# Heavy-chain changes in an antibody Fv against a hemerythrin-like protein

The target is a hemerythrin-like domain-containing protein from Bacillales: MGGPSLRQQHAHHAIHEGGLSGAISKTEEVEELLEAKEYEVARQAAEHLLEYWETRILSHADAEEDGFYQEMETKQPDLKDAVIRLARDHELMRIIVRDTKALLAREGLTPEVLRQLHALLVVNAVHSRDEERLLFGEA

The starting design is an antibody Fv: VH: QVQLVQSGAEVKKPGASVKVSCKGSGYSFLVRKIHWVRQAPGQRLEWIGEIQPLYGATKYNQKFKGRVTLTVDISASTAYMELSSLRSEDTAVYYCARFSFRQGLDIWGQGTLVTVSS VL: DVVMTQSPLSLPVTPGEPASISCRSSQSLVDSNGNNLLNWYLQKPGQSPQLLIYGASNRYSGVPDRFSGSGSGTDFTLKISRVEAEDVGVYYCMQGLQFPFTFGQGTKVEIK

Structure prediction before any mutation:
């Protein structure tokens, strides 16, 4: 009745690392286009980046809340507080994505939109590190 | 204005270590990888490695096998390259460069001369 | 490692005349998206390298239109349509497809 297998841990780590790496690369692309003064292409790239957050990263977050987190809590009930905090991180990212999409649509690719895109990277990186530490570090 | 500013020239003895700094400004330091490249006198440019500042992920040229360590200080927007067990053939100008997904190594530091002599 | 071979290694030119530099890689530089990951750099005397061309044919911001790049796969060319005095220095090609990133030997362009 221990925690997840080492194989499960490696699979979750790879999904998180791949997802965040993709988000970093796409954020870099938006910034490169802005530096090149390709403003409309940069705006479209920002729209695609927010869609990537929803369909790749937050879709995986939904799957974690619907399955993996509950499985971990069942196997190790003293992880309940950790699971609640990790799920809160996901909700922060959902809020930021929703609000940033609205801001981008209303005002275009402003410095504030870029700040929100960077905040998503930071929140996701902290979340992934905490997930590894809190859910796998004692297995 | 996007800028990478490196620490000054160093003179070292064989067996010592050197640590070169690279401070980035004018862009999102956290998002862009920093690469390190060196150029020995009269030689071509040689890639050393890269680091992603957000979580310190690194890749190294195996030629340097365990002698090079790349780190960052995010709060200072500064990347570091440390090269240990120095040999005379490590005498070179060491460059940091910003990596851009479409454009590769687009912005370079001014270079840091490291001289290794007994 | 991917071997990058430049020719010529020395290129004396008369101002106002064209110049051409060849770069050949030991394997294809085409990535999974069809992009050629080949860059050209100029290192002026006493300076760090500066990016001229990325993706084989795209001029970097601020680079004059007398510089053009072409080629695909393993064979690449940098052309300068009319060489000017500020164009002297050593030109390097670099592949960015595989680690370690590798550079050509350099082509020294001089005014004769």

The modelled site is largely helical and has two chemical characters. Target Leu20, Ile24, Leu121 and Ala125 form a hydrophobic patch, beside an acidic stretch made of Glu28, Glu31, Glu32 and Glu35. In the starting design, CDR-H2 covers the patch while CDR-H1 and CDR-H3 face the glutamates.

HC and LC denote the antibody's heavy and light chains, and numbering is sequential along each chain. All structures are computed, and every effect on binding is a judgement drawn from how the modelled interface is rated, with nothing measured. Each mutant is made from, and compared with, the best design so far, called the working design.

## CDR-H3 and the acidic stretch

HC Ser100Asn is predicted to diminish binding sharply. The serine packs against target Glu32 and hydrogen-bonds to it, whereas the mutant cannot be placed reliably on the target. Asparagine can also donate hydrogen bonds, so its greater size or different geometry is the likelier difficulty.

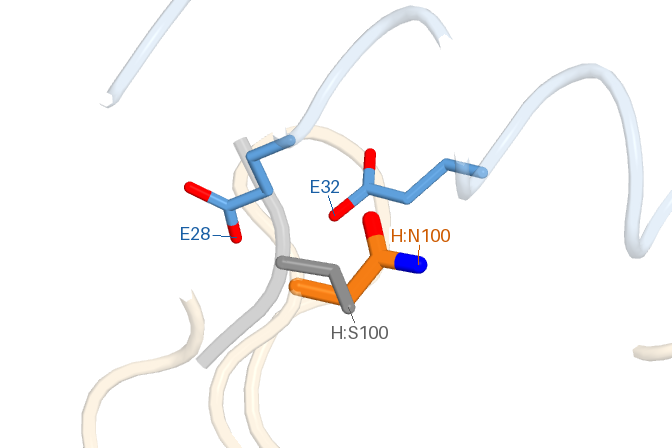
HC Ser100Asn is shown beside target Glu28 and Glu32, with the old side chain in gray, the new one in orange and target residues in blue. Only one of the repeated predictions is pictured each time, with dashes for its possible hydrogen bonds; a bond that most other predictions lack is treated as absent in the text.

A large loss of binding is predicted for HC Arg98Trp. The arginine forms a salt bridge with target Glu35, and no dependable complex emerges with tryptophan. A bulky neutral ring may disturb the base of the loop, although shape and charge cannot be separated here.

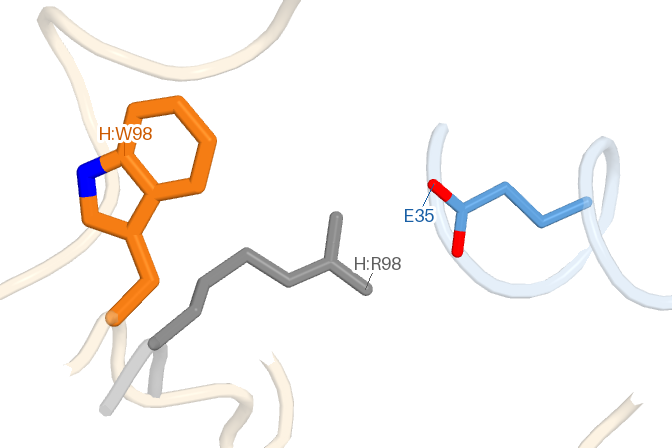
HC Arg98Trp is shown with target Glu35.

## CDR-H1 between the patch and the glutamates

The HC Leu30Gln change is expected to diminish binding. Leucine only grazes target Val122, and the mutant's position on the target is uncertain. So slight a contact does not explain the result.

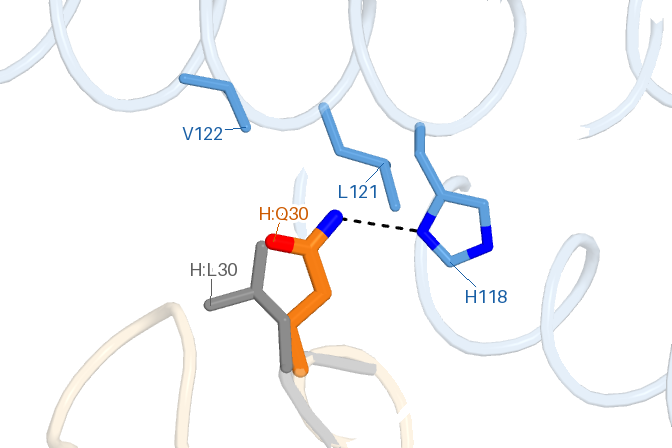
HC Leu30Gln appears with target His118, Leu121 and Val122.

With HC Val31Arg, predicted binding falls steeply. Valine lightly touches target Ile24, Glu28, His118 and Leu121, while the arginine mutant has no well-defined binding mode. A long, charged side chain probably fits poorly in this partly hydrophobic space, despite the nearby glutamates.

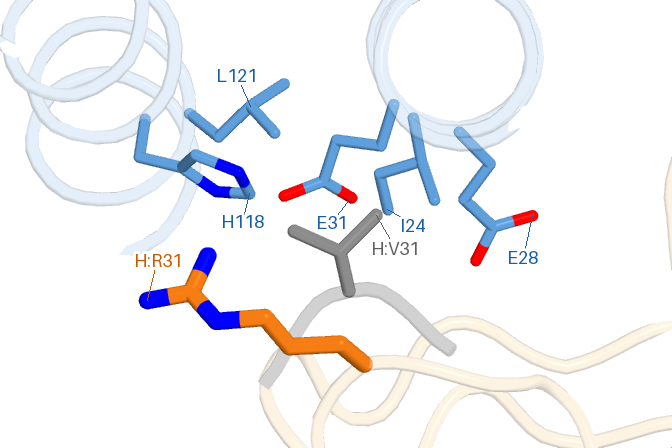
HC Val31Arg is drawn among target Ile24, Glu28, Glu31, His118 and Leu121.

HC Ser28Asn is predicted to diminish binding greatly. Serine hydrogen-bonds to target Glu31 and His118, but the modelled complex with asparagine is too uncertain to interpret. The short hydroxyl side chain may suit this spot better than an amide.

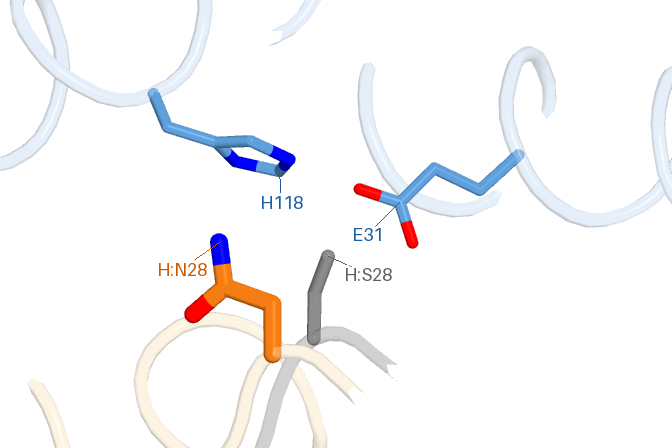
HC Ser28Asn is shown next to target Glu31 and His118.

For HC Arg32Lys, the prediction is much weaker binding. Arginine lies against target Glu28 and pairs with Glu35, and the lysine mutant yields no trustworthy arrangement. Since both residues are cationic, charge alone seems insufficient to hold the interface in this sequence background.

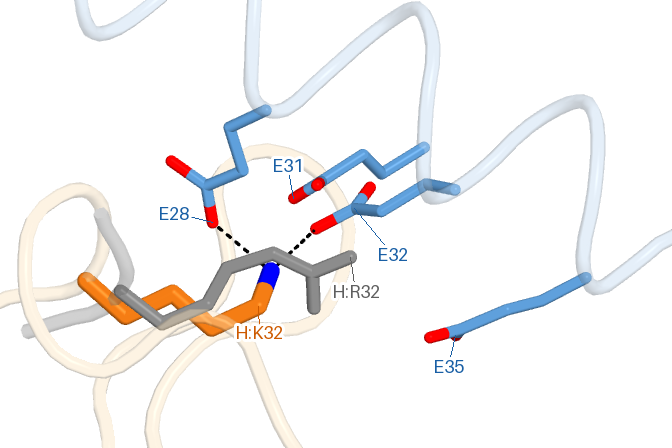
HC Arg32Lys appears with target Glu28, Glu31, Glu32 and Glu35.

## The middle of CDR-H3

HC Ser100Ala is predicted to diminish binding. Alanine lacks the hydroxyl with which serine bonds to target Glu32, and the mutant is not placed with confidence. Small size alone is apparently not enough.

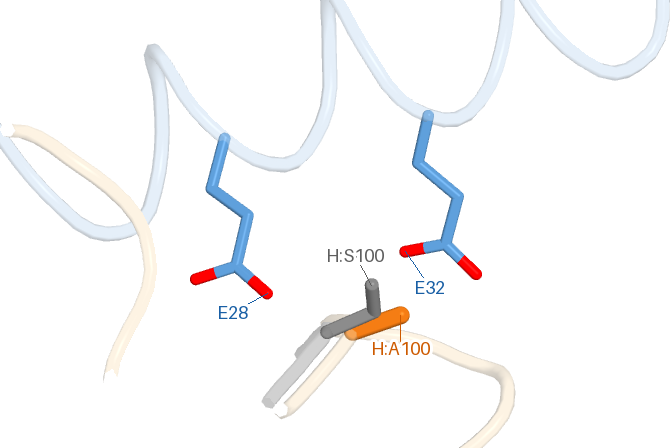
HC Ser100Ala is drawn with target Glu28 and Glu32.

Predicted binding drops heavily with HC Ser100His. A ring replaces the serine that contacts target Glu32, and again no reliable complex results. Both larger replacements cost more than alanine does, which suggests that this position needs a hydroxyl and has little spare room.

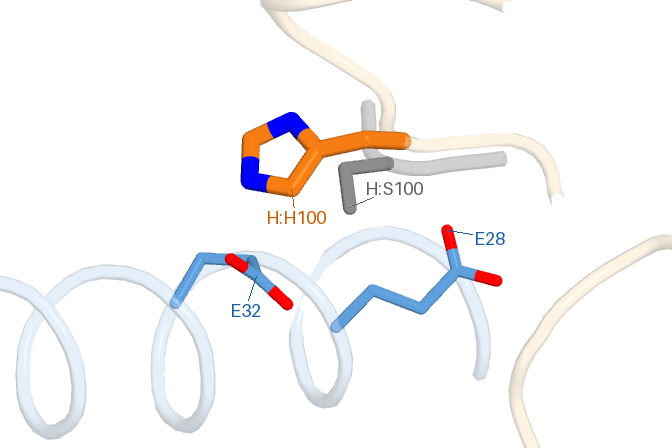
HC Ser100His is shown beside target Glu28 and Glu32.

HC Phe101Gln is predicted to boost binding greatly. Phenylalanine rests against target Glu28 and hydrogen-bonds to Glu28 and Glu32 only through its backbone. Glutamine keeps both Glu28 contacts and gives up the Glu32 bond, but it also packs against target Ser25 and hydrogen-bonds to that residue's side chain and backbone. Nearby, HC Arg102 gains a salt bridge with target Glu32. The amide probably helps by satisfying polar groups that a phenyl ring cannot. This mutant replaces the starting sequence as the working design.

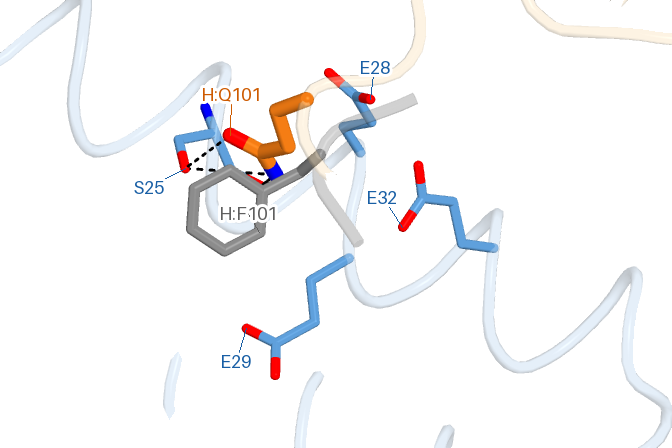
HC Phe101Gln appears with target Ser25, Glu28, Glu29 and Glu32.

## Charge pairing in CDR-H1

Made alongside HC Gln101, HC Arg32Lys is predicted to boost binding. Lysine preserves the packing against target Glu28 and exchanges arginine's salt bridge with Glu35 for bridges with Glu28 and Glu32. Elsewhere, HC Tyr55 gains contact with target Glu17, while HC Ser28 loses its bond to target His118 and HC Arg98 its bridge to target Glu35. The change is carried forward.

The two lysine mutants differ only at HC position 101, so the value of lysine depends on that residue. Glutamine may seat the loops so that the shorter cation reaches both glutamates.

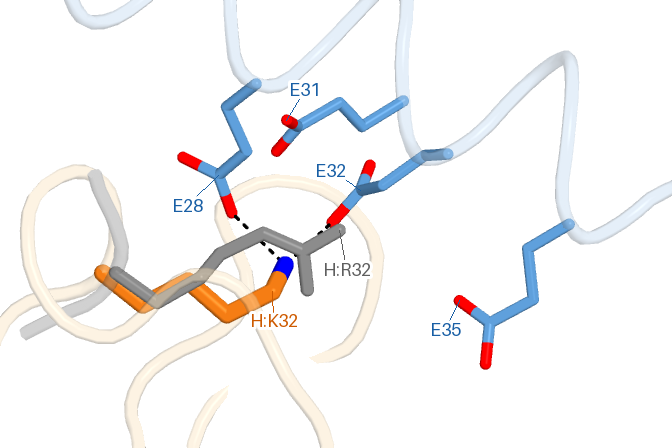
HC Arg32Lys is drawn with target Glu28, Glu31, Glu32 and Glu35.

## The hydrophobic patch and its polar neighbours

HC Leu54Phe is expected to diminish binding severely. In the working design, leucine nestles among target Leu20, Ile24, Leu121, Val122 and Ala125, whereas phenylalanine leaves the docking unresolved. Both are hydrophobic, so the patch probably discriminates by shape and accommodates a branched chain better than a larger, rigid ring.

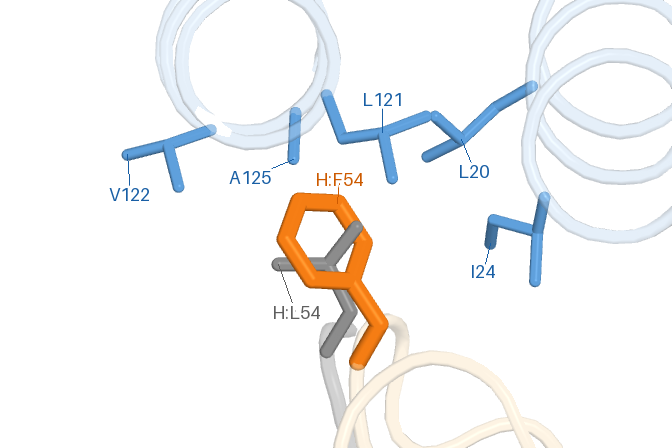
HC Leu54Phe is shown among target Leu20, Ile24, Leu121, Val122 and Ala125.

The HC Gln101Thr change brings a large predicted loss of binding. Threonine retains the backbone hydrogen bond to target Glu28 and adds one from its side chain, but both bonds to Ser25 and the packing against Glu28 disappear. HC Tyr55 also loses contact with target Glu17. Threonine seems too short to reach target Ser25, so polarity alone does not reproduce the role of glutamine.

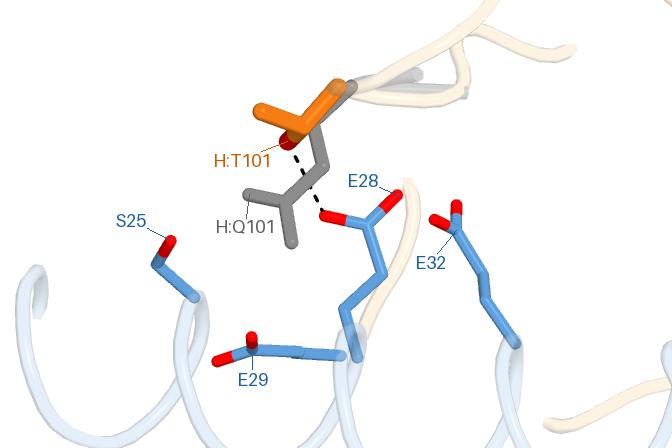
HC Gln101Thr appears beside target Ser25, Glu28, Glu29 and Glu32.

In the present working design, HC Ser28Asn is predicted to diminish binding. Asparagine keeps serine's hydrogen bond to target Glu31 and adds packing against Glu31 and His118. HC Val31 gains contact with target Ile24, while HC Leu54 loses contact with target Val122. These shifts do not clearly account for the decline, but serine is preferred in both backgrounds.

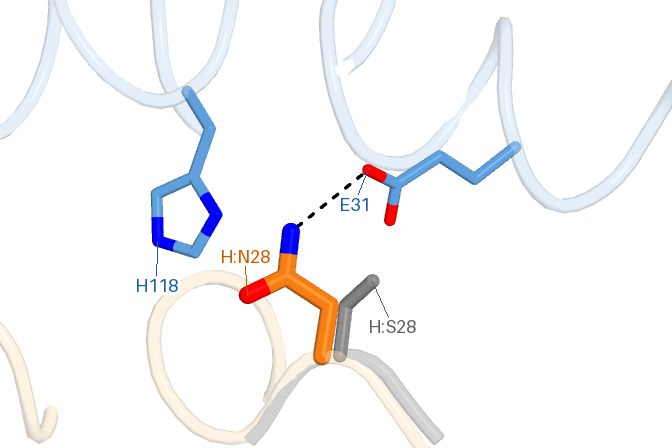
HC Ser28Asn is drawn with target Glu31 and His118.

A boost in binding is predicted for HC Tyr55Leu. Tyrosine packs against target Glu17, Leu20 and Ile24, and leucine keeps these partners while adding Ser21. HC Val31 and HC Gln52 both gain packing against target Ile24, although HC Leu54 relinquishes target Leu20 and Val122. The more compact side chain may let the neighbouring residues settle around target Ile24. Leucine is kept in the working design.

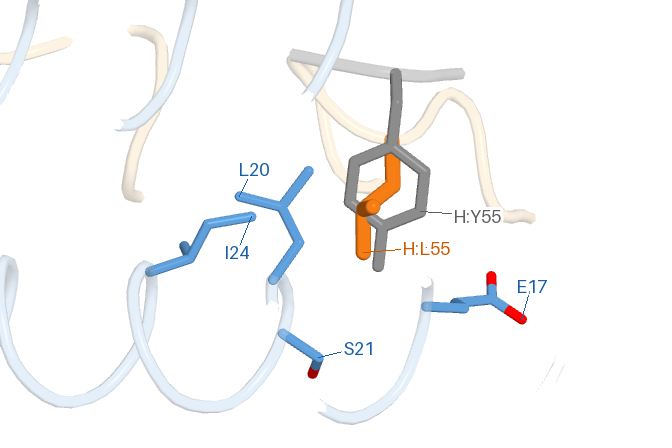
HC Tyr55Leu is shown with target Glu17, Leu20, Ser21 and Ile24.

HC Leu55Asn is predicted to diminish binding. Where leucine covers target Glu17, Leu20, Ser21 and Ile24, asparagine merely brushes Leu20. HC Leu54 recovers its contacts with target Leu20 and Val122, but HC Val31 no longer packs against target Ile24. Because asparagine is close to leucine in size, the loss points to a need for nonpolar surface here.

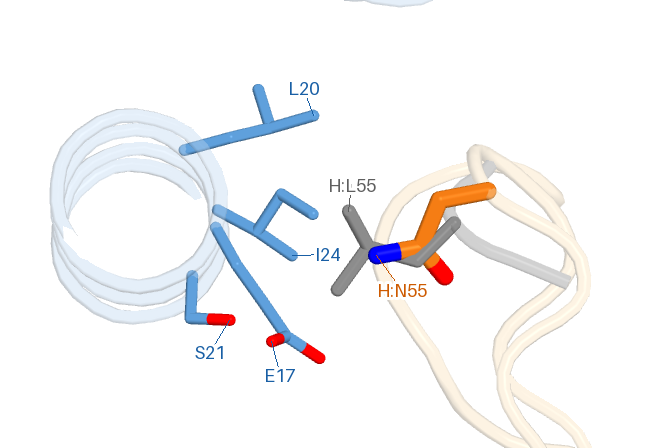
HC Leu55Asn appears with target Glu17, Leu20, Ser21 and Ile24.

With HC Gln101Phe, binding is predicted to diminish sharply. Phenylalanine again packs against target Glu28 and makes backbone hydrogen bonds to Glu28 and Glu32, but it cannot replace glutamine's bonds to target Ser25. Those bonds appear to matter even with HC Lys32 and HC Leu55 in place.

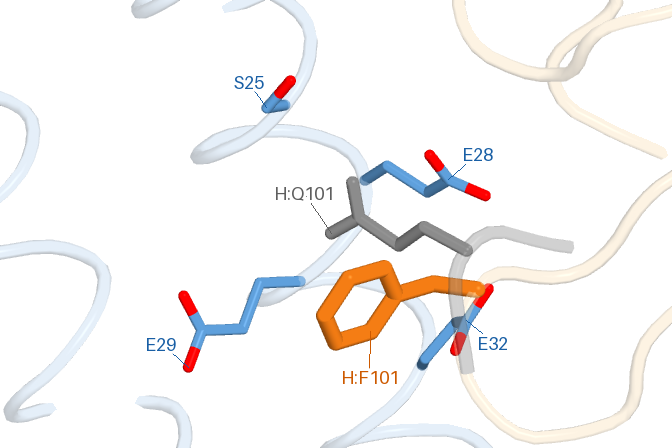
HC Gln101Phe is drawn beside target Ser25, Glu28, Glu29 and Glu32.

## The interface as a whole

The best design of the series combines HC Arg32Lys, Tyr55Leu and Phe101Gln with an unchanged LC. Its interface is modelled with confidence, and it is predicted to bind far better than the starting design.

Its sequence is: VH: QVQLVQSGAEVKKPGASVKVSCKGSGYSFLVKKIHWVRQAPGQRLEWIGEIQPLLGATKYNQKFKGRVTLTVDISASTAYMELSSLRSEDTAVYYCARFSQRQGLDIWGQGTLVTVSS VL: DVVMTQSPLSLPVTPGEPASISCRSSQSLVDSNGNNLLNWYLQKPGQSPQLLIYGASNRYSGVPDRFSGSGSGTDFTLKISRVEAEDVGVYYCMQGLQFPFTFGQGTKVEIK

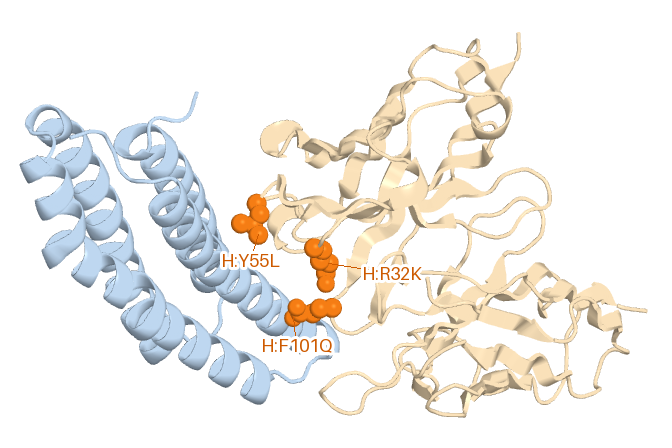
The whole complex is shown with the target in pale blue, the Fv in pale orange and the side chains that differ from the start as orange spheres.

The predictions favor a binder that matches each part of this site in both chemistry and size. On the hydrophobic patch, they favor leucines at HC 54 and 55, with HC Val31 and HC Gln52 completing the packing around target Ile24. On the polar side, they favor glutamine at HC 101, long enough to hydrogen-bond to target Ser25. Once that glutamine is present, they also favor lysine at HC 32, paired with target Glu28 and Glu32. Serines at HC 28 and 100 supply compact hydrogen-bonding partners for target Glu31 and Glu32, respectively.

The predictions argue against aromatic rings at HC 54, 98, 100 and 101, amides at HC 28, 30, 55 and 100, and arginine at HC 31. They also disfavor removing the hydroxyl at HC 100 or shortening the polar side chain at HC 101. Acidic as this site is, a polar or positive group is expected to help only where its length and its neighbours let it meet a partner.